Nanobody against a Gemmataceae carboxypeptidase regulatory-like domain: what the interface asks for

A glutamate on a β-strand is the most distinctive residue of this site: it is the only charged side chain among the strand residues that the binder meets, and most of its strand neighbours are threonines, valines and other uncharged residues. The target is the carboxypeptidase regulatory-like domain-containing protein from Gemmataceae, and the binder is a nanobody, a single antibody domain that reaches its target mainly through three loops, CDR1, CDR2 and CDR3. Every structure and every outcome here is computed, not measured. Whether any of these designs really binds is unknown.

Target sequence: MSRRLGFLAVALCALACSSCGSSSGLYPVTGKVLFNGEPAVGATVTFVRKSSADPLKESTPQGVVAENGMFTLSGPGGDGAPAGEFVVLVEWKEGAGAKRGRAPALSAPDRLKKKYLDPNKPLLTATVEAKSNTLAPFELK
Starting nanobody: DVQLVESGGGLVQPGGSLRLSCAASESLSSLNTMAWYRQGPGEQRELVAVILLSSLSLYADSVKGRFTISRDNAKNMVYLLMSNLRPEDTAVYYCNRKGGTPWGQGTQVTVSS

Predicted complex (target, then binder):
């Protein structure tokens, strides 16, 4: 009976899985950020790994919310994020998303009043799977 | 390539304070995560603090509540304010992009009575 399939399938599956674009260990992540139903244009989104012995050393993929409310993640290792569970932090400085493209002042206050910036009491989380990810919208208030 | 120059180190007594500075040769992008590392005598370089996009920072447990990382993107500067210094904080301190190379020369901090 087909026990020979098991050995070949395991080897072929390993090779096929490596062709799924996981050469960097990063997977595409797209999401959306809304504030009171409107795009949070220019907000910065940061993913921080939820469970780690050393959170400081973990990847912290980041994205900026575009005019349509969408963001994509990237970091020093390339586009996307590693698979796993993340806390999602959002900062939206006054002046962010201005059409002239000017960065807000470093001292500009967060329009969200730091509500979504506490990694120890997170209001937002996400799971990144080992595939392309389109996350449900983050509805901020 | 970004060149990084650390400064502000010195000899200080336990309980003292220092502010380290890191000058970058090029404008930092809004997506760059900047960090301070340190390397003690005979030890590996270790991550001390990171600053994410502007205001969020993370710290090693050994320095929480004593060190503050900050950045001034207009001046291409990153800072590390160190307070209540201890002998075990003695090290060469380096700044870099998190996970980045190459390294600057660093700045020596010595905490000794």
């Amino acid at each position: 009976m087909s026990r020979r399939l098991g050995f070949l399938a395991v080897a072929l599956c390993a090779l096929a899985c490596s062709s799924c674009g996981s050469s960097s260990g990063l997977y595409p992540v797209t999401g959306k950020v809304l504030f009171n139903g409107e795009p949070a244009v220019g907000a910065t989104v940061t993913f921080v790994r939820k469970s780690s012995a050393d959170p400081l050393k973990e990847s912290t993929p980041q994205g900026v919310v575009a005019e349509n409310g969408m963001f994509t993640l990237s970091g020093p290792g390339g586009d996307g994020a590693p698979a796993g569970e993340f806390v999602v932090l959002v900062e939206w400085k006054e002046g962010a998303g201005a059409k002239r493209g000017r960065a807000p002042a470093l001292s500009a206050p967060d329009r969200l009043k730091k509500k979504y910036l506490d990694p120890n009491k997170p209001l937002l989380t996400a799971t990144v799977e080992a595939k392309s990810n389109t996350l449900a919208p983050f509805e901020l208030k | 390539d970004v060149q990084l120059v650390e400064s502000g180190g010195g000899l200080v007594q336990p309980g003292g304070s220092l502010r380290l500075s890191c000058a970058a040769s090029e404008s930092l992008s809004s997506l760059n995560t900047m960090a301070w590392y340190r390397q003690g005598p005979g030890e590996q370089r270790e991550l001390v603090a990171v600053i994410l996009l502007s205001s969020l920072s993370l710290y090693a447990d050994s320095v929480k509540g004593r060190f503050t990382i900050s950045r001034d993107n207009a001046k291409n500067m990153v800072y590390l304010l160190m307070s209540n210094l201890r002998p075990e904080d003695t090290a060469v301190y380096y700044c870099n992009r998190k996970g980045g190379t190459p390294w600057g020369q660093g700045t020596q901090v010595t905490v000794s009575s």

Binder residues are numbered straight along the chain, not by an antibody scheme. The glutamate is the target's E91. Beside it lies a strand surface with T44, T46, Q62 and L89, and next to that a short helix, P55 to K57, that runs into a loop at E58. In the starting model, the binder's S54 in CDR2 hydrogen-bonds to E91. L47, a framework residue, rests against the target's L56 and K57, V50 touches L56, and L52 touches T60. From CDR3, the side chain of K98 hydrogen-bonds to the backbone of L56 and E58. The starting design is the first reference, and each trial is compared with the best design so far.

Trial 1 is the swap N32H, in CDR1. It is expected to be a stronger binder than the reference, so H32 is carried forward. N32 has no steady contact with the target, while H32 makes only marginal contact with the target's T44 and Q62. The larger, aromatic histidine may simply cover a little more surface than asparagine, but contacts this light don't fully explain the gain.

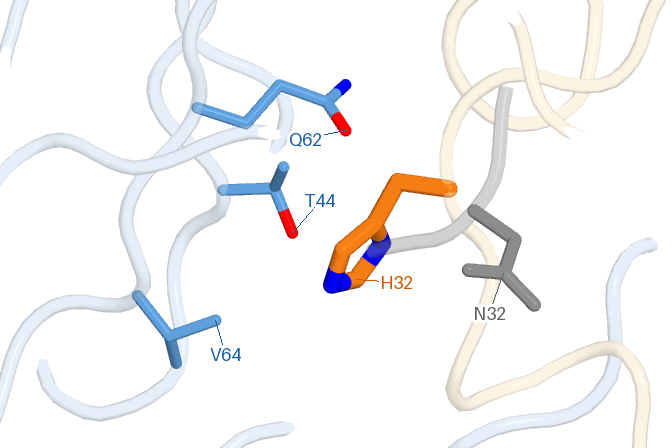
Close-up of N32H, with the old side chain in gray, the new one in orange and the target's T44, Q62 and V64 in blue. In every panel, a dashed line is a polar contact in that particular model; the text follows the consensus of the predictions, so the two can differ.

Trial 2 is the swap K98L, in CDR3. The model expects a much weaker binder, and the reference keeps K98. In the reference, the lysine side chain hydrogen-bonds to the backbone of the target's L56 and E58, at the end of the helix. With L98, the prediction settles on no reliable placement, so there are no new contacts to compare. A likely reason is that leucine is uncharged and nonpolar, and cannot replace those hydrogen bonds.

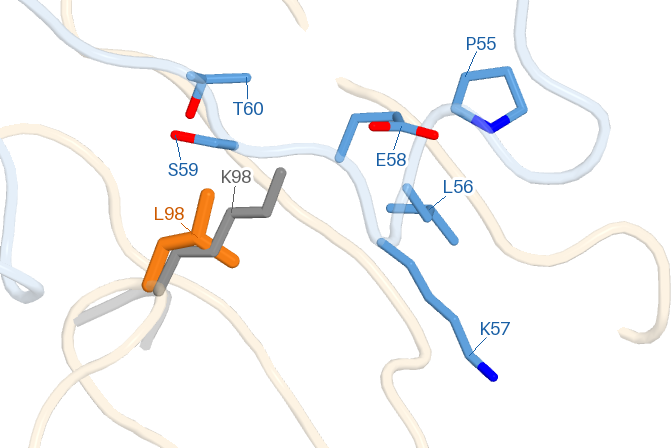
Close-up of K98L, the variant laid onto the earlier design's pose, with the target's P55, L56, K57, E58, S59 and T60.

Trial 3 combines two swaps, S29T in CDR1 and L52M in CDR2. Together they are expected to enhance affinity, and both enter the reference. Residue 29 has no steady target contact before or after. At position 52, leucine touches the target's T60, and methionine touches both T60 and Q62. Elsewhere in CDR2, the backbone of S55 gains a hydrogen bond to E91, and the binder's L56 now sits against the target's T46 and L89. Methionine's long, flexible side chain may help it reach Q62, but the two swaps came together and neither can be given the credit.

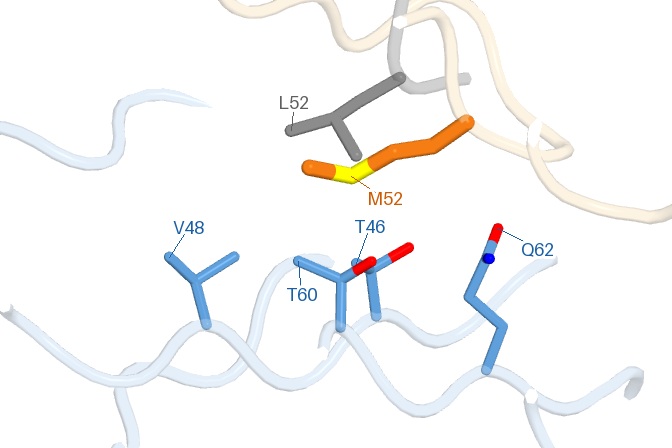
Close-up of L52M, with the target's T46, V48, T60 and Q62.

Trial 4 pairs L53M with S55M, both in CDR2. The pair is expected to be a much weaker binder, and the reference is unchanged. L53 lies against the target's T44 and Q62, and its backbone hydrogen-bonds to Q62. S55 hydrogen-bonds to E91 through both its backbone and its side chain. No dependable pose emerges for the double variant. Methionine at 55 is bulkier than serine and has no hydroxyl to offer E91, which may be part of the problem, but the trial cannot separate the two positions.

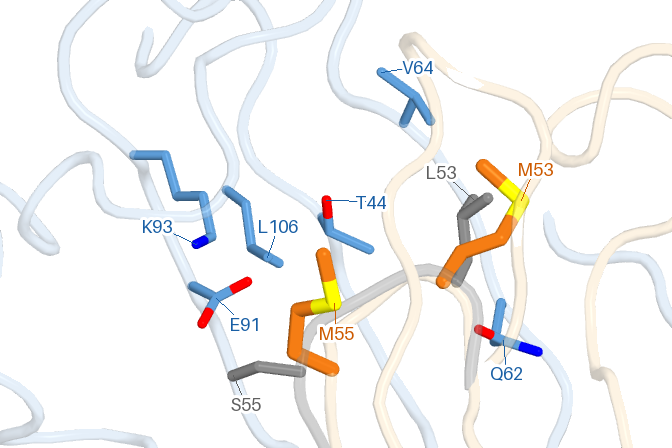
Close-up of L53M and S55M, the variant laid onto the earlier design's pose, with the target's T44, Q62, V64, E91, K93 and L106.

Trial 5 pairs M52L, which restores the starting residue, with S55G. Affinity is expected to fall sharply, so M52 and S55 both stay. M52 contacts T60 and Q62 on the target, and S55 holds E91 with backbone and side-chain hydrogen bonds. The model finds no convincing placement for the pair. Since an earlier reference carried L52, the likelier culprit is G55, which has no side chain to bond with E91. That remains an inference, because the swaps were made together.

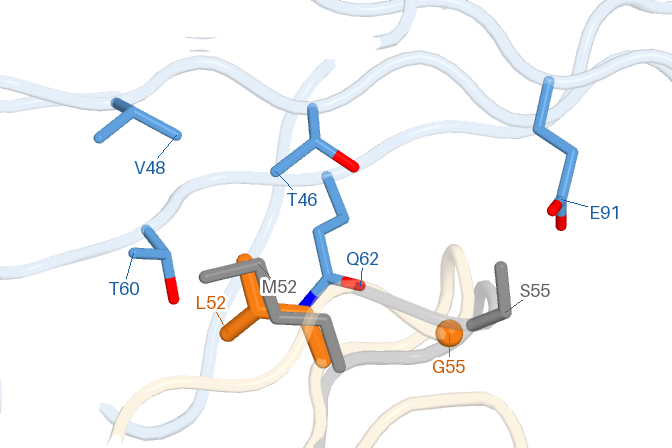
Close-up of M52L and S55G, the variant laid onto the earlier design's pose, with the target's T46, V48, T60, Q62 and E91.

Trial 6 is the swap S54R, in CDR2. It is expected to reduce affinity by a large margin, and S54 remains in the reference. There, the small serine sits against the target's T44 and E91. On charge alone, an arginine facing a glutamate might look attractive, yet the variant gives no trustworthy pose. Arginine's much greater size may not fit where serine does, though the contacts do not settle the matter.

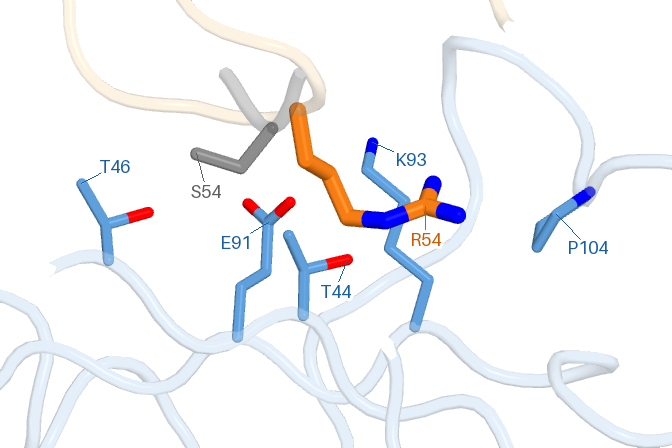
Close-up of S54R, the variant laid onto the earlier design's pose, with the target's T44, T46, E91, K93 and P104.

Trial 7 makes two swaps in CDR2, L53S and L58Y. The result is expected to be a much weaker binder than the reference, which therefore keeps both leucines. L53 covers the target's T44 and Q62, and L58 rests on the target's L56. Neither new residue has a contact to report, because the predicted complex is not reliable. Serine is smaller and more polar than leucine and would probably cover less of the strand surface, but the part played by Y58 is unknown.

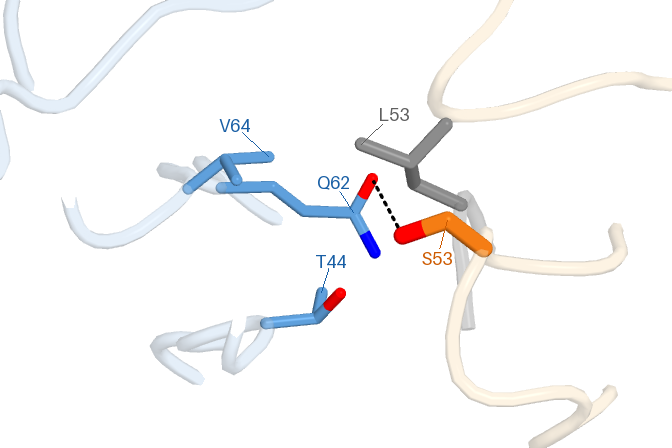
Close-up of L53S, with the target's T44, Q62 and V64.

Trial 8 is L53G, tested alone. A much weaker binder is expected here too, and L53 stays. The swap removes the whole side chain that lies against T44 and Q62, and the model no longer places the nanobody with any assurance. Losing that nonpolar cover is the probable reason. Because nothing else changes, this result can be laid at position 53 itself.

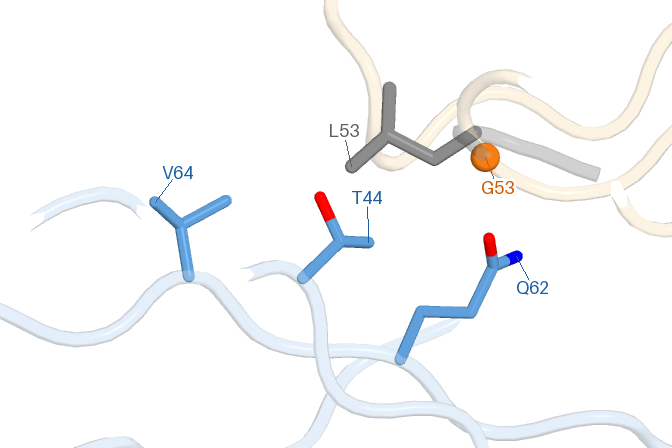
Close-up of L53G, the variant laid onto the earlier design's pose, with the target's T44, Q62 and V64.

Trial 9 is S55P, a single swap in CDR2. It is expected to reduce affinity greatly, so the reference still has S55. This serine bonds to E91 twice over, through its backbone and its side chain. Proline has no hydroxyl and is a poor stand-in for either interaction, which probably accounts for the loss of a dependable pose.

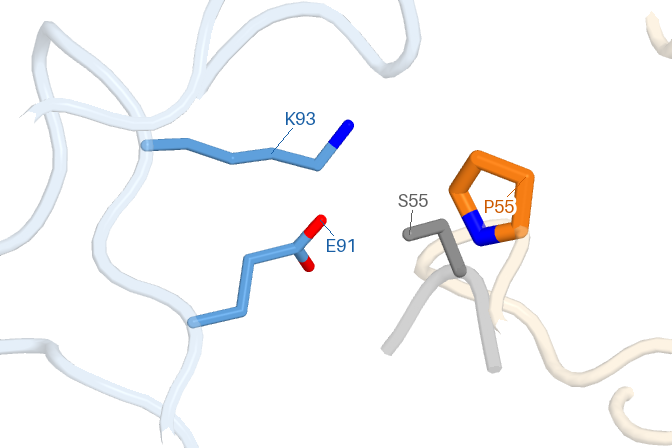
Close-up of S55P, with the target's E91 and K93.

Trial 10 is K98T, in CDR3. The swap is expected to give a much weaker binder, and K98 is retained. By this stage, the lysine both hydrogen-bonds to the backbone of the target's L56 and E58 and lies along the target's K57. Threonine is polar, so it could in principle form a hydrogen bond, but it is short and carries no charge. It probably cannot reach as lysine does, and the variant has no well-defined pose.

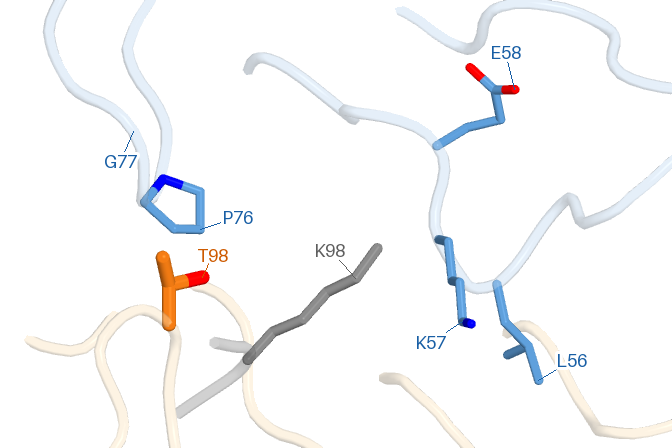
Close-up of K98T, the variant laid onto the earlier design's pose, with the target's L56, K57, E58, P76 and G77.

Trial 11 joins T33I in CDR1 with Y59A in CDR2. Predicted affinity drops heavily, and neither swap is kept. T33 hydrogen-bonds to the target's Q62, while Y59 makes only slight contact with the target's L56. The variant's placement is too uncertain to read contacts from. Isoleucine's side chain cannot form the hydrogen bond that threonine's does, which is a plausible cause, but the effect of A59 is not isolated.

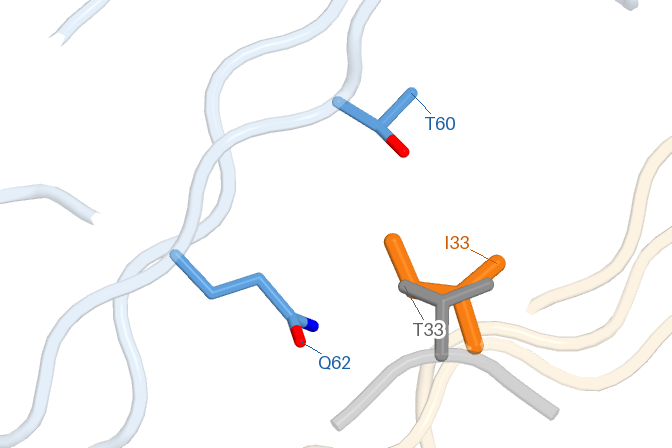
Close-up of T33I, with the target's T60 and Q62.

Trial 12 is L56N, in CDR2. It is expected to be a far weaker binder, and the reference keeps its leucine. The binder's L56 sits among the target's T46, L89 and L117, a largely nonpolar spot. Asparagine is polar and gains little from such neighbours, which likely explains why the model finds no firm pose.

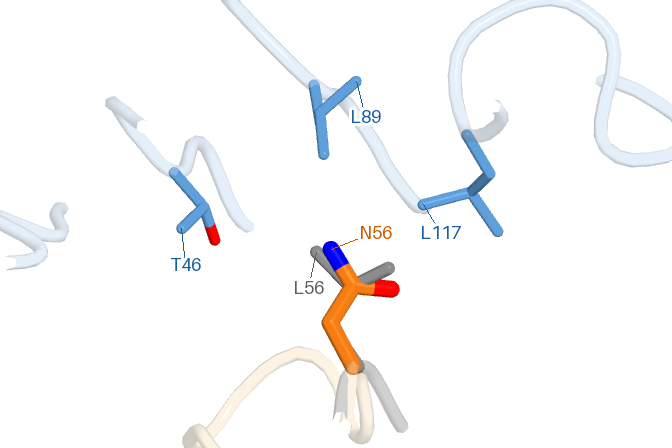
Close-up of L56N, the variant laid onto the earlier design's pose, with the target's T46, L89 and L117.

Trial 13 is L53V, again a single swap. Even this modest change is expected to reduce affinity by a large amount, and L53 stays in place. Valine is nonpolar like leucine, but shorter. The loss of a reliable pose suggests that a greasy side chain is not enough here, and that leucine's size matters against T44 and Q62.

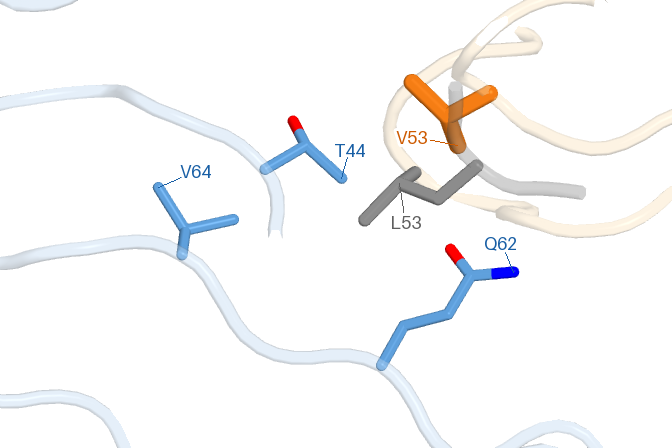
Close-up of L53V, with the target's T44, Q62 and V64.

Trial 14 is S55N. The expected outcome is a much weaker binder, and S55 is kept. Asparagine can form hydrogen bonds, so polarity alone does not account for the result. It is larger than serine, and that extra size may be what the spot beside E91 does not accept. With no settled pose, the contacts cannot confirm it.

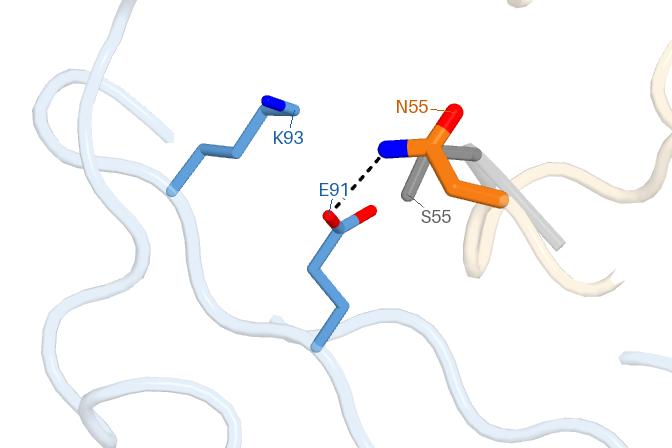
Close-up of S55N, with the target's E91 and K93.

Trial 15 combines H32L in CDR1 with K98R in CDR3. The double variant is expected to be a stronger binder, and it becomes the reference. H32 only grazes the target's S74, whereas L32 rests firmly against it. R98 keeps the hydrogen bonds to the backbone of L56 and E58, adds one to the backbone of K57, and touches P76 as well as the side chain of K57. Arginine keeps lysine's positive charge and has more hydrogen-bonding capacity, which fits the wider set of contacts. How much each swap contributes is not known.

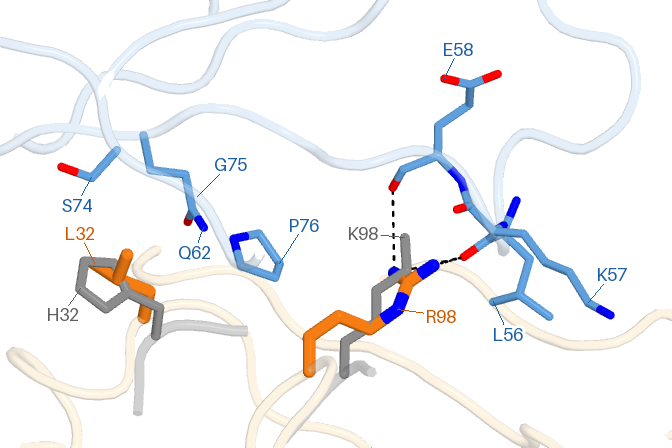
Close-up of K98R and H32L, with the target's L56, K57, E58, Q62, S74, G75 and P76.

Trial 16 is L56F, in CDR2. It is expected to enhance affinity, and F56 joins the reference. Leucine touches T46, L89 and L117 on the target; phenylalanine keeps L89 but exchanges the other two for V48 and P119. Nearby, the binder's L53 regains its contact with Q62, while R98 loses its hydrogen bond to the backbone of E58. The larger, aromatic ring probably suits this nonpolar patch well enough to outweigh that loss.

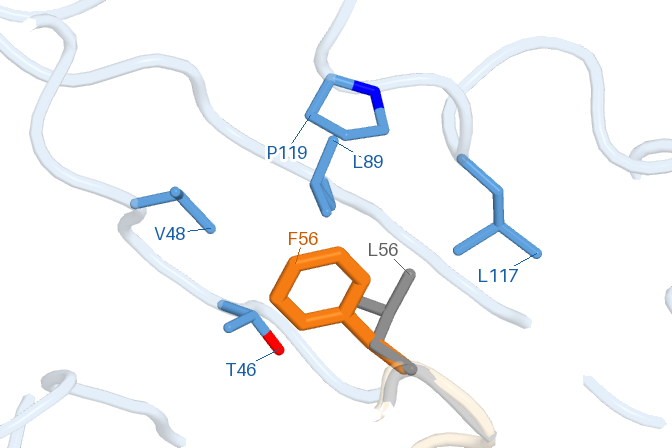
Close-up of L56F, with the target's T46, V48, L89, L117 and P119.

Trial 17 is F56I, at the same position. It is expected to be a weaker binder than the reference, though here the model still gives a readable pose. F56 stays. Isoleucine returns to T46, L89 and L117, the same target residues that leucine touched, and gives up V48 and P119. It is nonpolar but smaller than phenylalanine and not aromatic, which may be why it falls short.

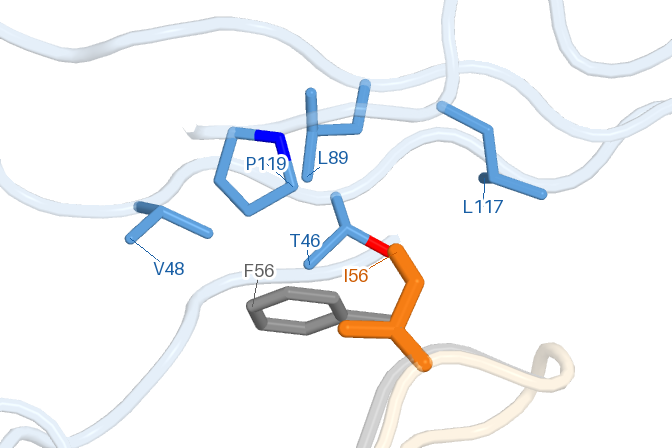
Close-up of F56I, with the target's T46, V48, L89, L117 and P119.

The best design overall is the one that emerges from trial 16. It differs from the start by S29T, N32L, L52M, L56F and K98R, and is expected to be a far stronger binder than the starting design. Confidence in its modelled interface is moderate.

Final nanobody: DVQLVESGGGLVQPGGSLRLSCAASESLTSLLTMAWYRQGPGEQRELVAVIMLSSFSLYADSVKGRFTISRDNAKNMVYLLMSNLRPEDTAVYYCNRRGGTPWGQGTQVTVSS

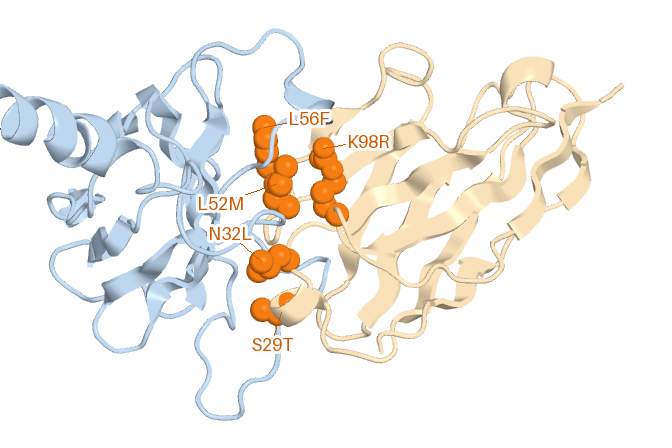
The whole final complex, with the target in pale blue, the binder in pale orange, and the side chains that differ from the start as orange spheres.

What this target wants from a binder, as far as the predictions go, is a closely fitted CDR2 with support from CDR3 and CDR1. At position 56, they favor a large nonpolar side chain against L89 and its neighbours: phenylalanine does better than leucine or isoleucine, and asparagine fails. At 53, they favor leucine over T44 and Q62. Valine and glycine fail alone, and serine and methionine fail in pairs, so it is best left as it is.

Beside E91, small serines are favored. At 55, proline and asparagine fail on their own, and glycine and methionine fail alongside other swaps. At 54, arginine fails despite its opposite charge, so charge matching is no safe guide there.

At 98, the predictions favor a long, positively charged side chain that can hydrogen-bond to the backbone at the end of the target's helix. Leucine and threonine both fail; arginine looks at least as good as lysine, though it was tried only together with H32L. The same doubt applies to leucine at 32, near S74, and to methionine at 52, which arrived with S29T. T33, with its hydrogen bond to Q62, and L58, which in the final model lies on P55 and L56, are also worth keeping, though each was tested only as part of a pair.